Side-chain swaps in a minibinder against Nocardia FabZ

Let's begin with a phenylalanine. It sits on a strand of our target, the 3-hydroxyacyl-[acyl-carrier-protein] dehydratase FabZ from Nocardia, and offers a binder both a backbone to pair with and a ring to lean on. Our binder is a miniprotein of 63 residues. Every structure and every effect on binding here comes from computation rather than experiment.

Here is the target: MRFLMVDAITELDDGRRAVGVKNAAMSEDYFADHFPQQPILPGVLVLEAMTQLARWLVITGSGFRTTVVLSAVQHSKFIDFAVPGDRLTVEVDYLDGGGPAVQARELDFRGTAQAHGRKIATATFRCRSYPLAEFEDPESTRRHYQVLRLNGSKVSGK

And here is the starting binder: MIIVKVRPDPDDPENTDGVEFSLGGEVLIVAYLPKDTVDEYILKIVEWLRIKLGRNEPYKVIR

Structure prediction before any mutation:
């Protein structure tokens, strides 16, 4: 079962930067057996949210041809806790010297997450690229992305 | 087997540990954690890694 840790995408900048939202709600928790009996631990779920947001950055920047899989977390720091009911703002930046187009087999990202101005976690992590069609149907992926952007428009202006 | 190495963070040795998770000689995660959360976070990070690996990989903590 796939974990969905990005509820909305509010910014996506041509393969360089993405901003998204994860609501720390218990209704999203039953994808793991032990979560119904324990609170969500912000650190691991935040890392998962960062990696999923980085995947969206690559998927969209490649025109839905390329995805990524996490290969390493070179540095992560867990600063504070997010609690159920918090809205996490998650940001990832692609770390390369070559510009917005992603052509590398290994990609580095910096991720941050915060709730109401409190820093929750930071990380630097590495992903490896693969053809998207090896993992999922690109048409279904486009529809999922459209939902995330619709959700993002509901967050950004009210 | 996931090998988990714990050492004080040289930048904040009184309050923070650096925790390194490796598999087959390759480092997968380095996490900096408040000392009083290390044991709990090791369990949660190992569980997250097991999900990513798709199997119930054993682990061992080395201090």
């Amino acid at each position: 079962m796939r974990f969905l840790m990005v509820d909305a995408i509010t910014e996506l900048d041509d393969g360089r930067r993405a901003v998204g939202v994860k609501n720390a709600a218990m209704s999203e928790d039953y994808f793991a057996d032990h979560f119904p009996q324990q609170p969500i631990l912000p650190g691991v779920l935040v890392l998962e949210a960062m990696t999923q947001l980085a995947r969206w950055l690559v998927i969209t920047g490649s025109g839905f041809r390329t995805t990524v899989v996490l290969s390493a977390v070179q540095h992560s720091k867990f600063i504070d806790f997010a609690v159920p009911g918090d809205r996490l703002t998650v940001e990832v930046d692609y770390l390369d010297g070559g510009g917005p187009a992603v052509q590398a087999r290994e990609l580095d990202f910096r991720g941050t997450a915060q709730a109401h101005g409190r820093k929750i976690a930071t990380a630097t992590f590495r992903c490896r690229s693969y053809p998207l069609a090896e993992f999922e149907d690109p048409e279904s992926t486009r529809r999922h992305y459209q939902v995330l952007r619709l959700n993002g428009s509901k967050v950004s202006g009210k | 087997m996931i090998i988990v190495k714990v050492r004080p963070d040289p930048d904040d040795p009184e309050n923070t540990d650096g925790v390194e998770f490796s598999l087959g000689g390759e480092v997968l995660i380095v996490a900096y954690l408040p000392k009083d959360t290390v044991d709990e976070y090791i369990l949660k990070i190992v569980e997250w890694l097991r999900i990513k690996l798709g199997r119930n990989e054993p682990y061992k903590v080395i201090r």

That phenylalanine is target Phe78. The binder's third strand pairs with the target's backbone at Val73, Ser76 and Phe78, while its first helix lies against target residues including Val44 and Glu48. We'll compare each mutant with the parent sequence, meaning the best design up to that point.

We start on the binder's strand. With Y32N, predicted binding holds steady. The tyrosine rests against target His75, whereas the asparagine hydrogen-bonds to it, and binder Ile45 picks up contact with target Phe78. Both versions pair with the backbone of target Ser76 and Phe78, which may matter more than the side chain. We keep the tyrosine.

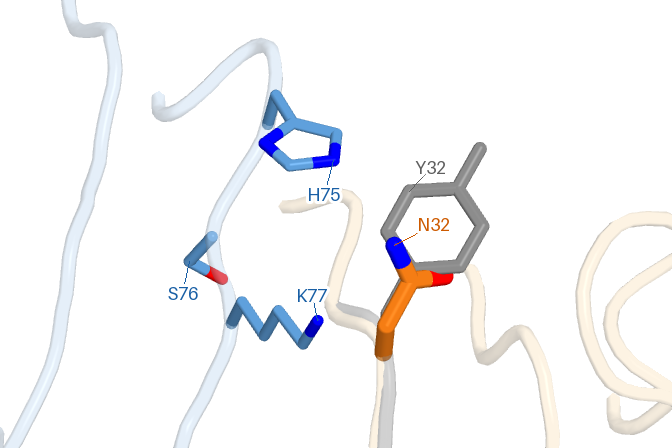
Y32N, with the old side chain in gray, the new one in orange, and target His75, Ser76 and Lys77 in blue. Here and below, any dashes link polar atoms that lie close in one sampled model; some don't hold up in repeat predictions, and the text doesn't count them.

The I29E mutant shows reduced predicted binding to the target. Binder Ile29, on the same strand, makes a hydrophobic contact with target Val73. With glutamate, the binder cannot be placed reliably, so we can only infer that a charge is unwelcome against this nonpolar surface. Isoleucine stays.

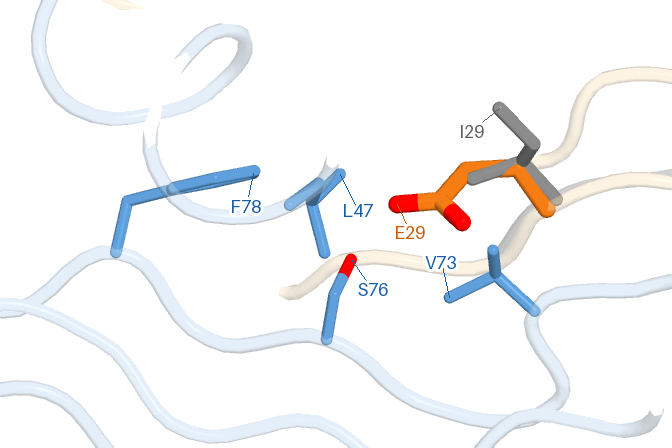
I29E laid onto the parent's pose, with target Leu47, Val73, Ser76 and Phe78.

Now to the helix. Modelled binding, given K44Y, rises sharply. The lysine touches target Leu41, and the tyrosine keeps that contact while also reaching target Val44. A broad ring plausibly covers these hydrophobic residues better than a flexible, charged chain does. This mutant becomes the parent sequence.

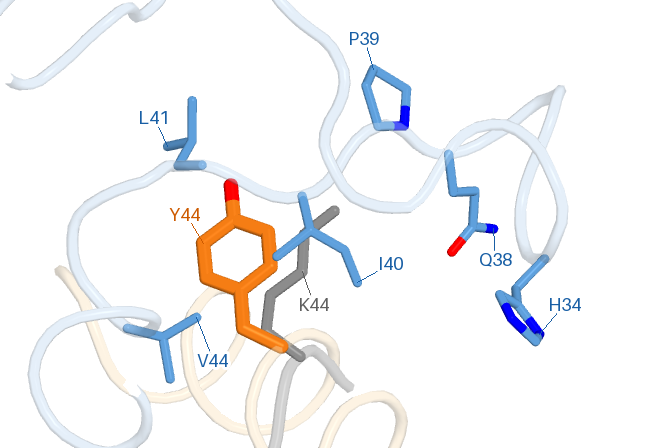
K44Y among target Pro39, Ile40, Leu41 and Val44.

Introducing I51L into the binder leaves its predicted affinity about where it was. Here on the helix, isoleucine meets target Phe3, Phe31 and His34, while leucine meets only Phe3. The shared hydrophobic contact may be enough, but with no gain we retain isoleucine.

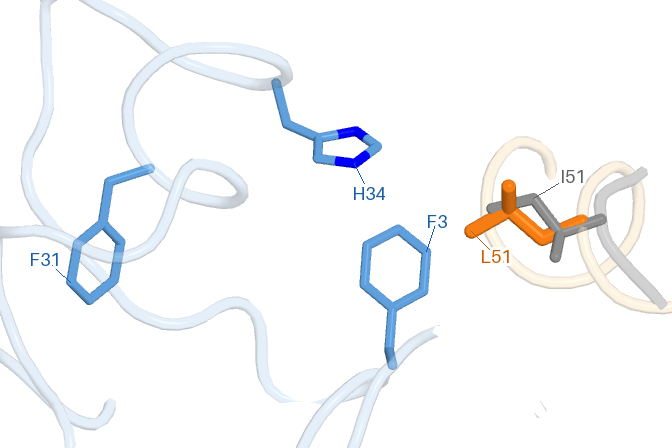
I51L beside target Phe3, Phe31 and His34.

With K52H, computed binding weakens. Lys52 on the binder's helix forms a salt bridge with target Glu48, and histidine replaces that with a hydrogen bond. Histidine is shorter and mostly uncharged at neutral pH, so the likely cost is the lost charge pairing. Lysine remains.

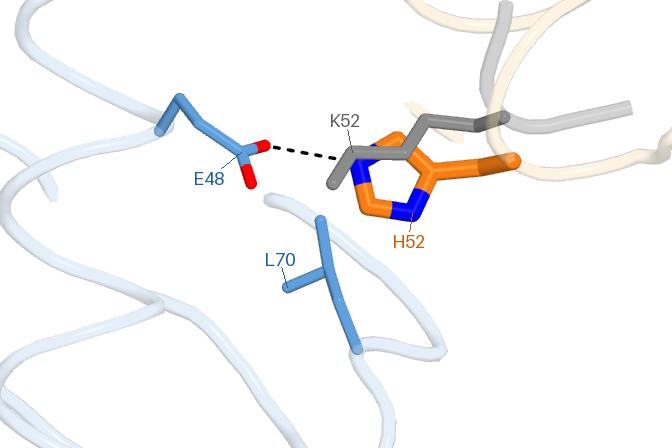
K52H with target Glu48 and Leu70.

The E47I mutant shows essentially unchanged binding in the model. Glu47 on the binder's helix lies against target Phe35, and isoleucine adds contact with target His34. Notice that touching more of the target need not bring a benefit. The swap is set aside.

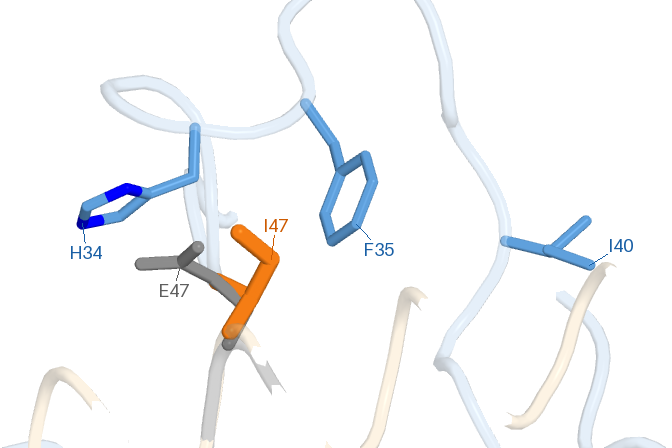
E47I near target His34, Phe35 and Ile40.

Predicted binding, given W48R, drops steeply. In the parent sequence, Trp48 reaches from the helix to target Leu47, Glu48 and Leu70, and hydrogen-bonds to that glutamate. Arginine might seem a natural partner for an acid, yet this mutant has no dependable modelled arrangement. Tryptophan, which we keep, probably suits the site by combining a large nonpolar face with a hydrogen-bond donor.

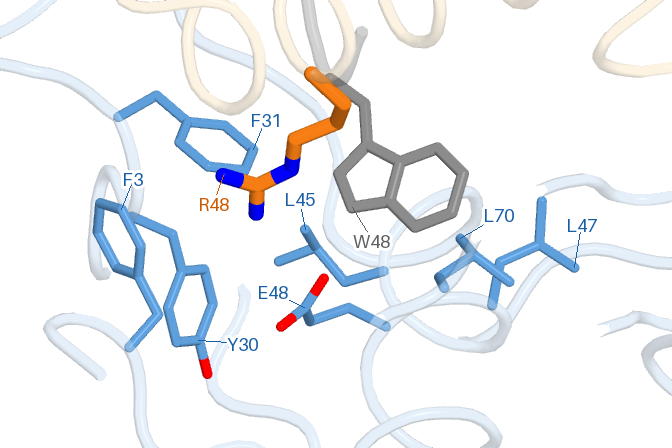
W48R superimposed on the parent's pose, with target residues including Leu47, Glu48 and Leu70.

Introducing A31L into the binder greatly lowers its predicted affinity. The small methyl group of Ala31, on the binder's strand, sits against target Phe78. The leucine mutant's placement is uncertain, but a reasonable guess is that the larger side chain lacks room between the partners. We stay with alanine.

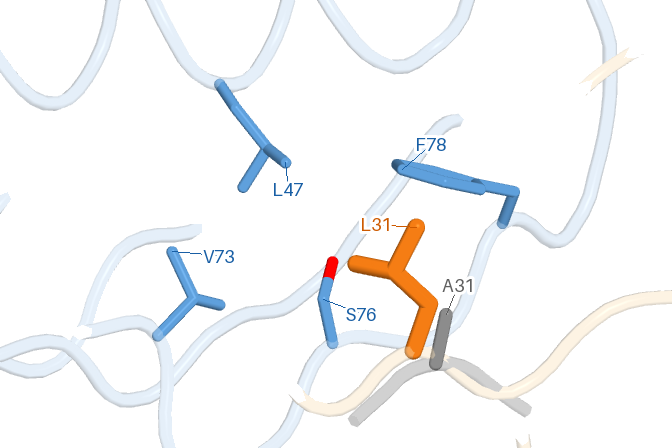
A31L with target Leu47, Val73, Ser76 and Phe78.

With I45M, binding is predicted to weaken. Ile45 on the binder's helix only grazes target Val44 and Phe78, while methionine settles against Val44 alone. Trading those light touches for a firmer one does not clearly explain the decline. The parent sequence is unchanged.

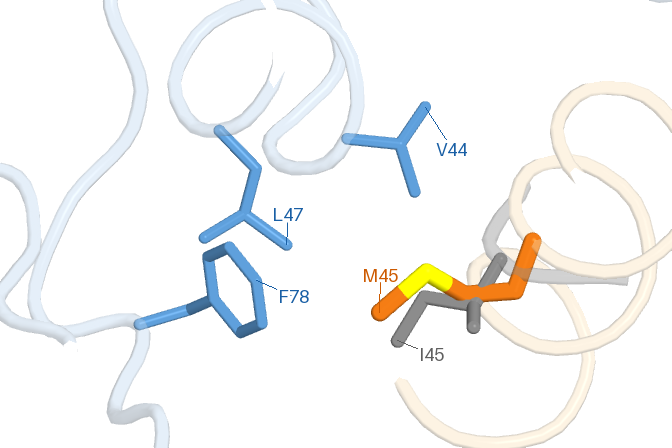
I45M near target Val44, Leu47 and Phe78.

The A31T mutant shows greatly reduced computed binding. Threonine gives up alanine's contact with target Phe78 and instead presses against target Ser76, hydrogen-bonding to its backbone and side chain. Those bonds evidently do not compensate. Together with the leucine result, this suggests a spot that suits a very small side chain, so alanine stays.

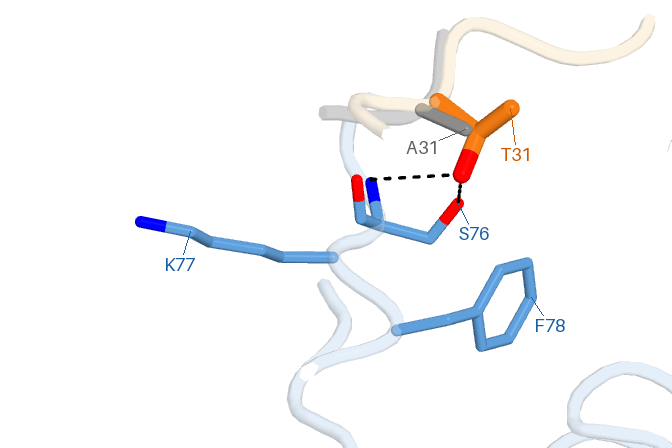
A31T alongside target Ser76, Lys77 and Phe78.

Expected binding, given Y41F, drops a long way. Tyr41 on the binder's helix contacts target Phe78 and Phe81, and phenylalanine retains only Phe78. Chemically, all we have removed is a hydroxyl, so a polar tip may help seat this side chain or suit its surroundings. We do not carry the swap forward.

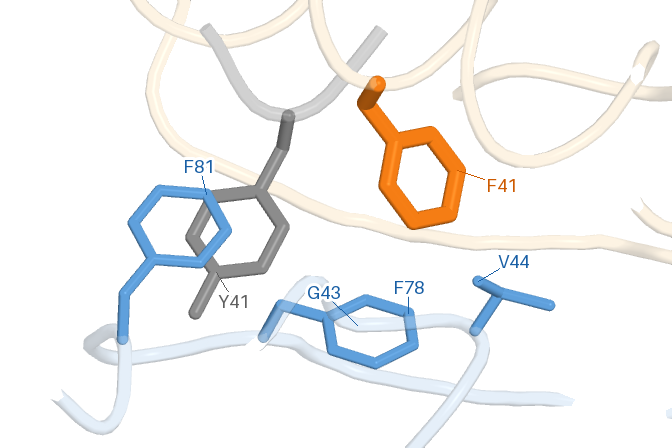
Y41F with target Gly43, Val44, Phe78 and Phe81.

Introducing L33I into the binder raises its predicted affinity. Both side chains lean on target Phe78 from the strand, and elsewhere binder Tyr44 gains a hydrogen bond to the backbone of target Pro39. Isoleucine branches close to the backbone and tends to favor strands, which may subtly improve the fit. This is now the parent sequence.

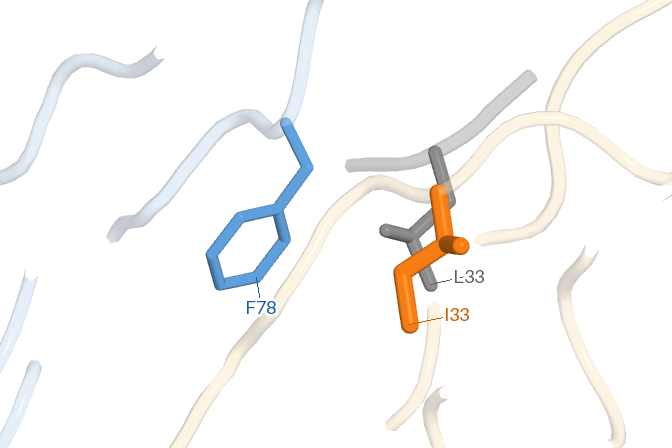
L33I next to target Phe78.

With Y41Q, modelled binding improves markedly. In the current parent, the tyrosine touches target Leu41, Gly43, Phe78 and Phe81. Glutamine keeps the Phe78 contact and hydrogen-bonds to the backbone of Gly43, while binder Pro34 also comes against target Phe78. There are losses too: binder Tyr44 gives up its bond to target Pro39 and its contact with target Leu41, and binder Trp48 leaves target Leu47.

A well-placed polar group may therefore be worth more here than aromatic bulk, a reading that also fits the phenylalanine result. We adopt this mutant as the parent sequence.

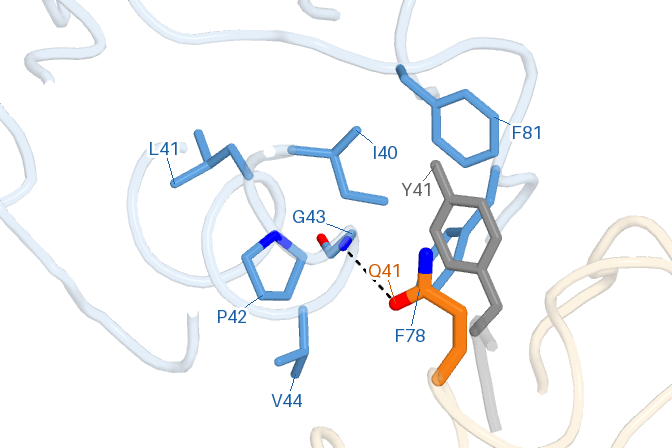
Y41Q among target Leu41, Gly43, Phe78 and Phe81.

The I45M mutant, made on this new background, shows about the same predicted binding as its parent. Isoleucine and methionine now both contact target Val44 and Phe78, which may be why the earlier penalty disappears. A swap's effect can depend on its neighbors. We keep isoleucine.

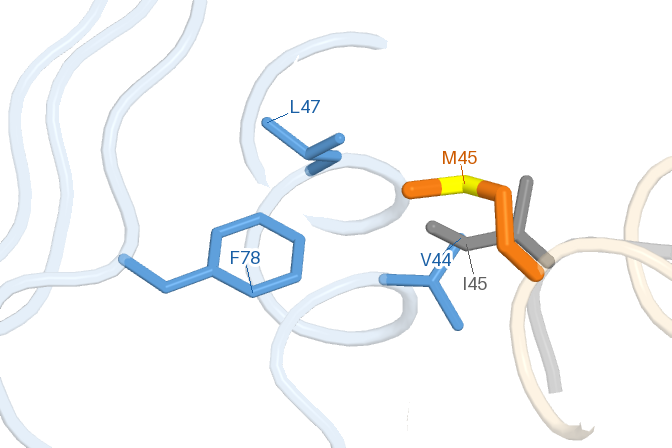
I45M in the updated parent, with target Val44, Leu47 and Phe78.

Computed binding, given P34W, drops. Pro34 on the binder's strand rests on target Phe78, whereas tryptophan hydrogen-bonds to the backbone of target Ile79. Binder Ala31 also loses its contact with target Phe78, and binder Trp48 its packing against target Glu48. The bulky ring seems to disturb more than its bond repays, so proline remains.

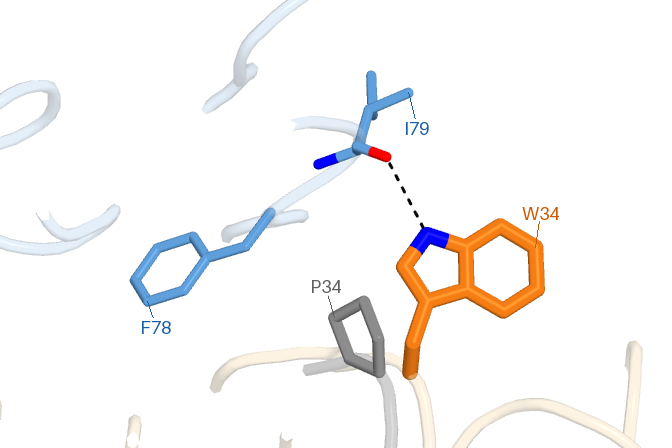
P34W beside target Phe78 and Ile79.

Introducing E47Y into the binder keeps its expected affinity roughly level. The glutamate now touches target Phe31, and tyrosine extends that to target His34 and Phe35, while binder Trp48 stops packing against target Glu48. The changes may cancel, or this helix position may contribute little. Glutamate stays.

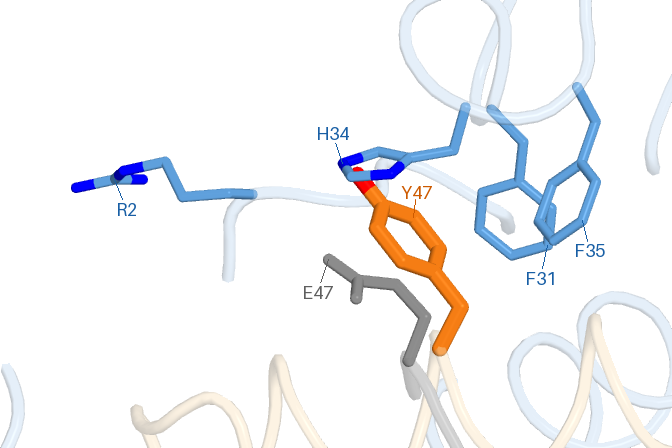
E47Y with target Arg2, Phe31, His34 and Phe35.

With E47H, predicted binding holds steady. Histidine touches target Phe31 just as glutamate does, and binder Trp48 again loses its packing against target Glu48. Acidic, aliphatic and aromatic residues have all fared alike here, suggesting a tolerant position. The parent sequence stands.

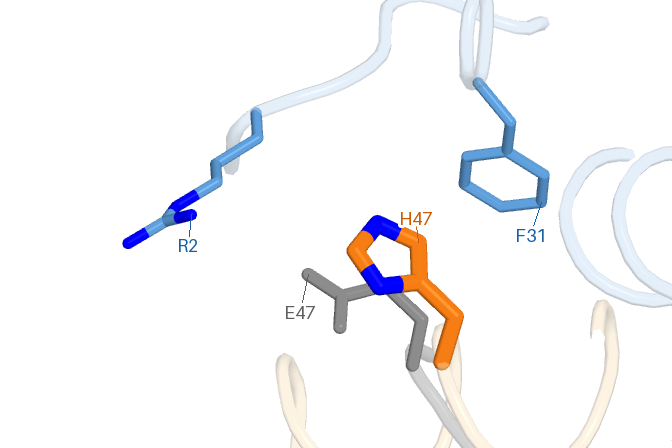
E47H near target Arg2 and Phe31.

The I29R mutant shows severely reduced binding in the prediction. The swap removes the isoleucine that lies against target Val73, and the resulting complex is too uncertain for us to read new contacts. Both a negative and a positive charge have now hurt at this strand position, which points to a need for nonpolar packing. We retain isoleucine.

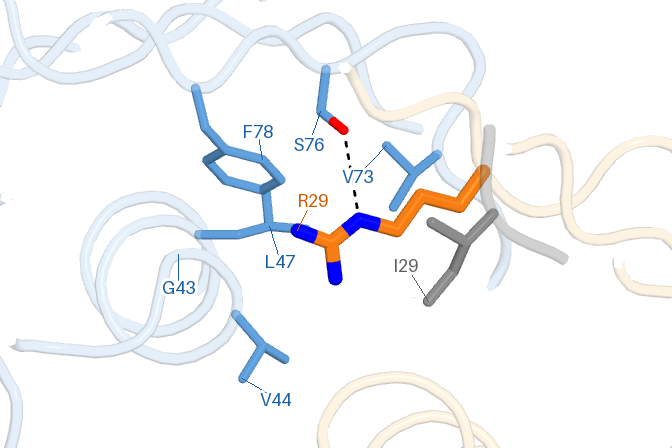
I29R among target Val44, Leu47, Val73, Ser76 and Phe78.

Modelled binding, given L28P, falls. Binder Leu28 pairs through its backbone with target Val73. Proline preserves that link and adds contact with target Ala72, though binder Trp48 packs against target Glu48 no longer. That loss also accompanies neutral swaps, so proline's poor fit to strand geometry is the likelier cause. Leucine stays.

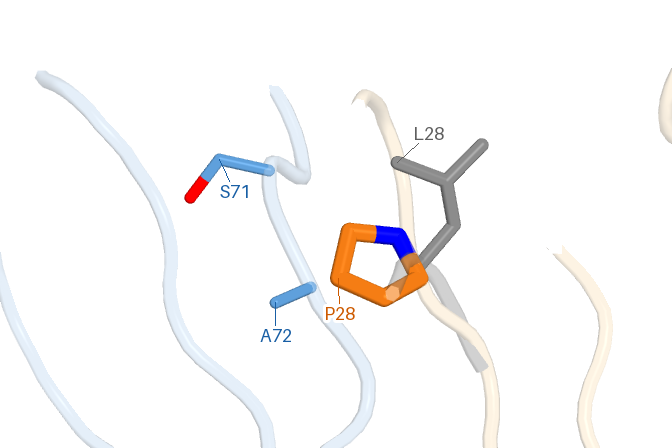
L28P beside target Ser71 and Ala72.

Our best design overall is therefore L33I+Y41Q+K44Y. It is predicted to bind far better than the starting binder, and its interface is modelled with confidence.

Here is its sequence: MIIVKVRPDPDDPENTDGVEFSLGGEVLIVAYIPKDTVDEQILYIVEWLRIKLGRNEPYKVIR

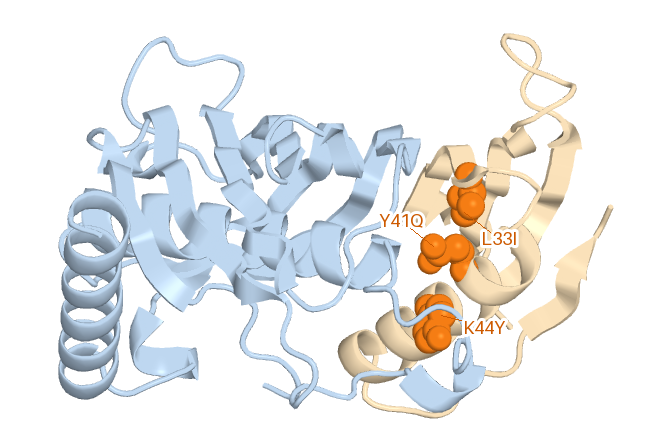
The whole final complex, with the target in pale blue, the binder in pale orange, and the L33I+Y41Q+K44Y side chains as orange spheres.

So what does this target want? Along the binder's strand, the predictions favor backbone pairing from positions 28, 30 and 32 to target Val73, Ser76 and Phe78, with hydrophobic Ile29 against target Val73. They favor surrounding target Phe78 with compact nonpolar side chains: the binder's tiny Ala31, branched Ile33 and Pro34, joined by Ile45 from the helix.

On that helix, they favor a polar Gln41 that reaches the backbone of target Gly43, and an aromatic Tyr44, which in the final complex lies against target Phe31, Phe35 and Pro42. Binder Trp48 supplies a broad ring against target Val44 and Leu70 and a hydrogen bond to target Glu48, whose charge is matched by binder Lys52. Binder positions 32, 47 and 51 tolerate the alternatives tried.

What the predictions tell us to avoid in the binder is charge at 29, larger side chains at 31, proline at 28, a bulky ring at 34, a ring without a polar tip at 41, and giving up either the tryptophan at 48 or the positive charge at 52.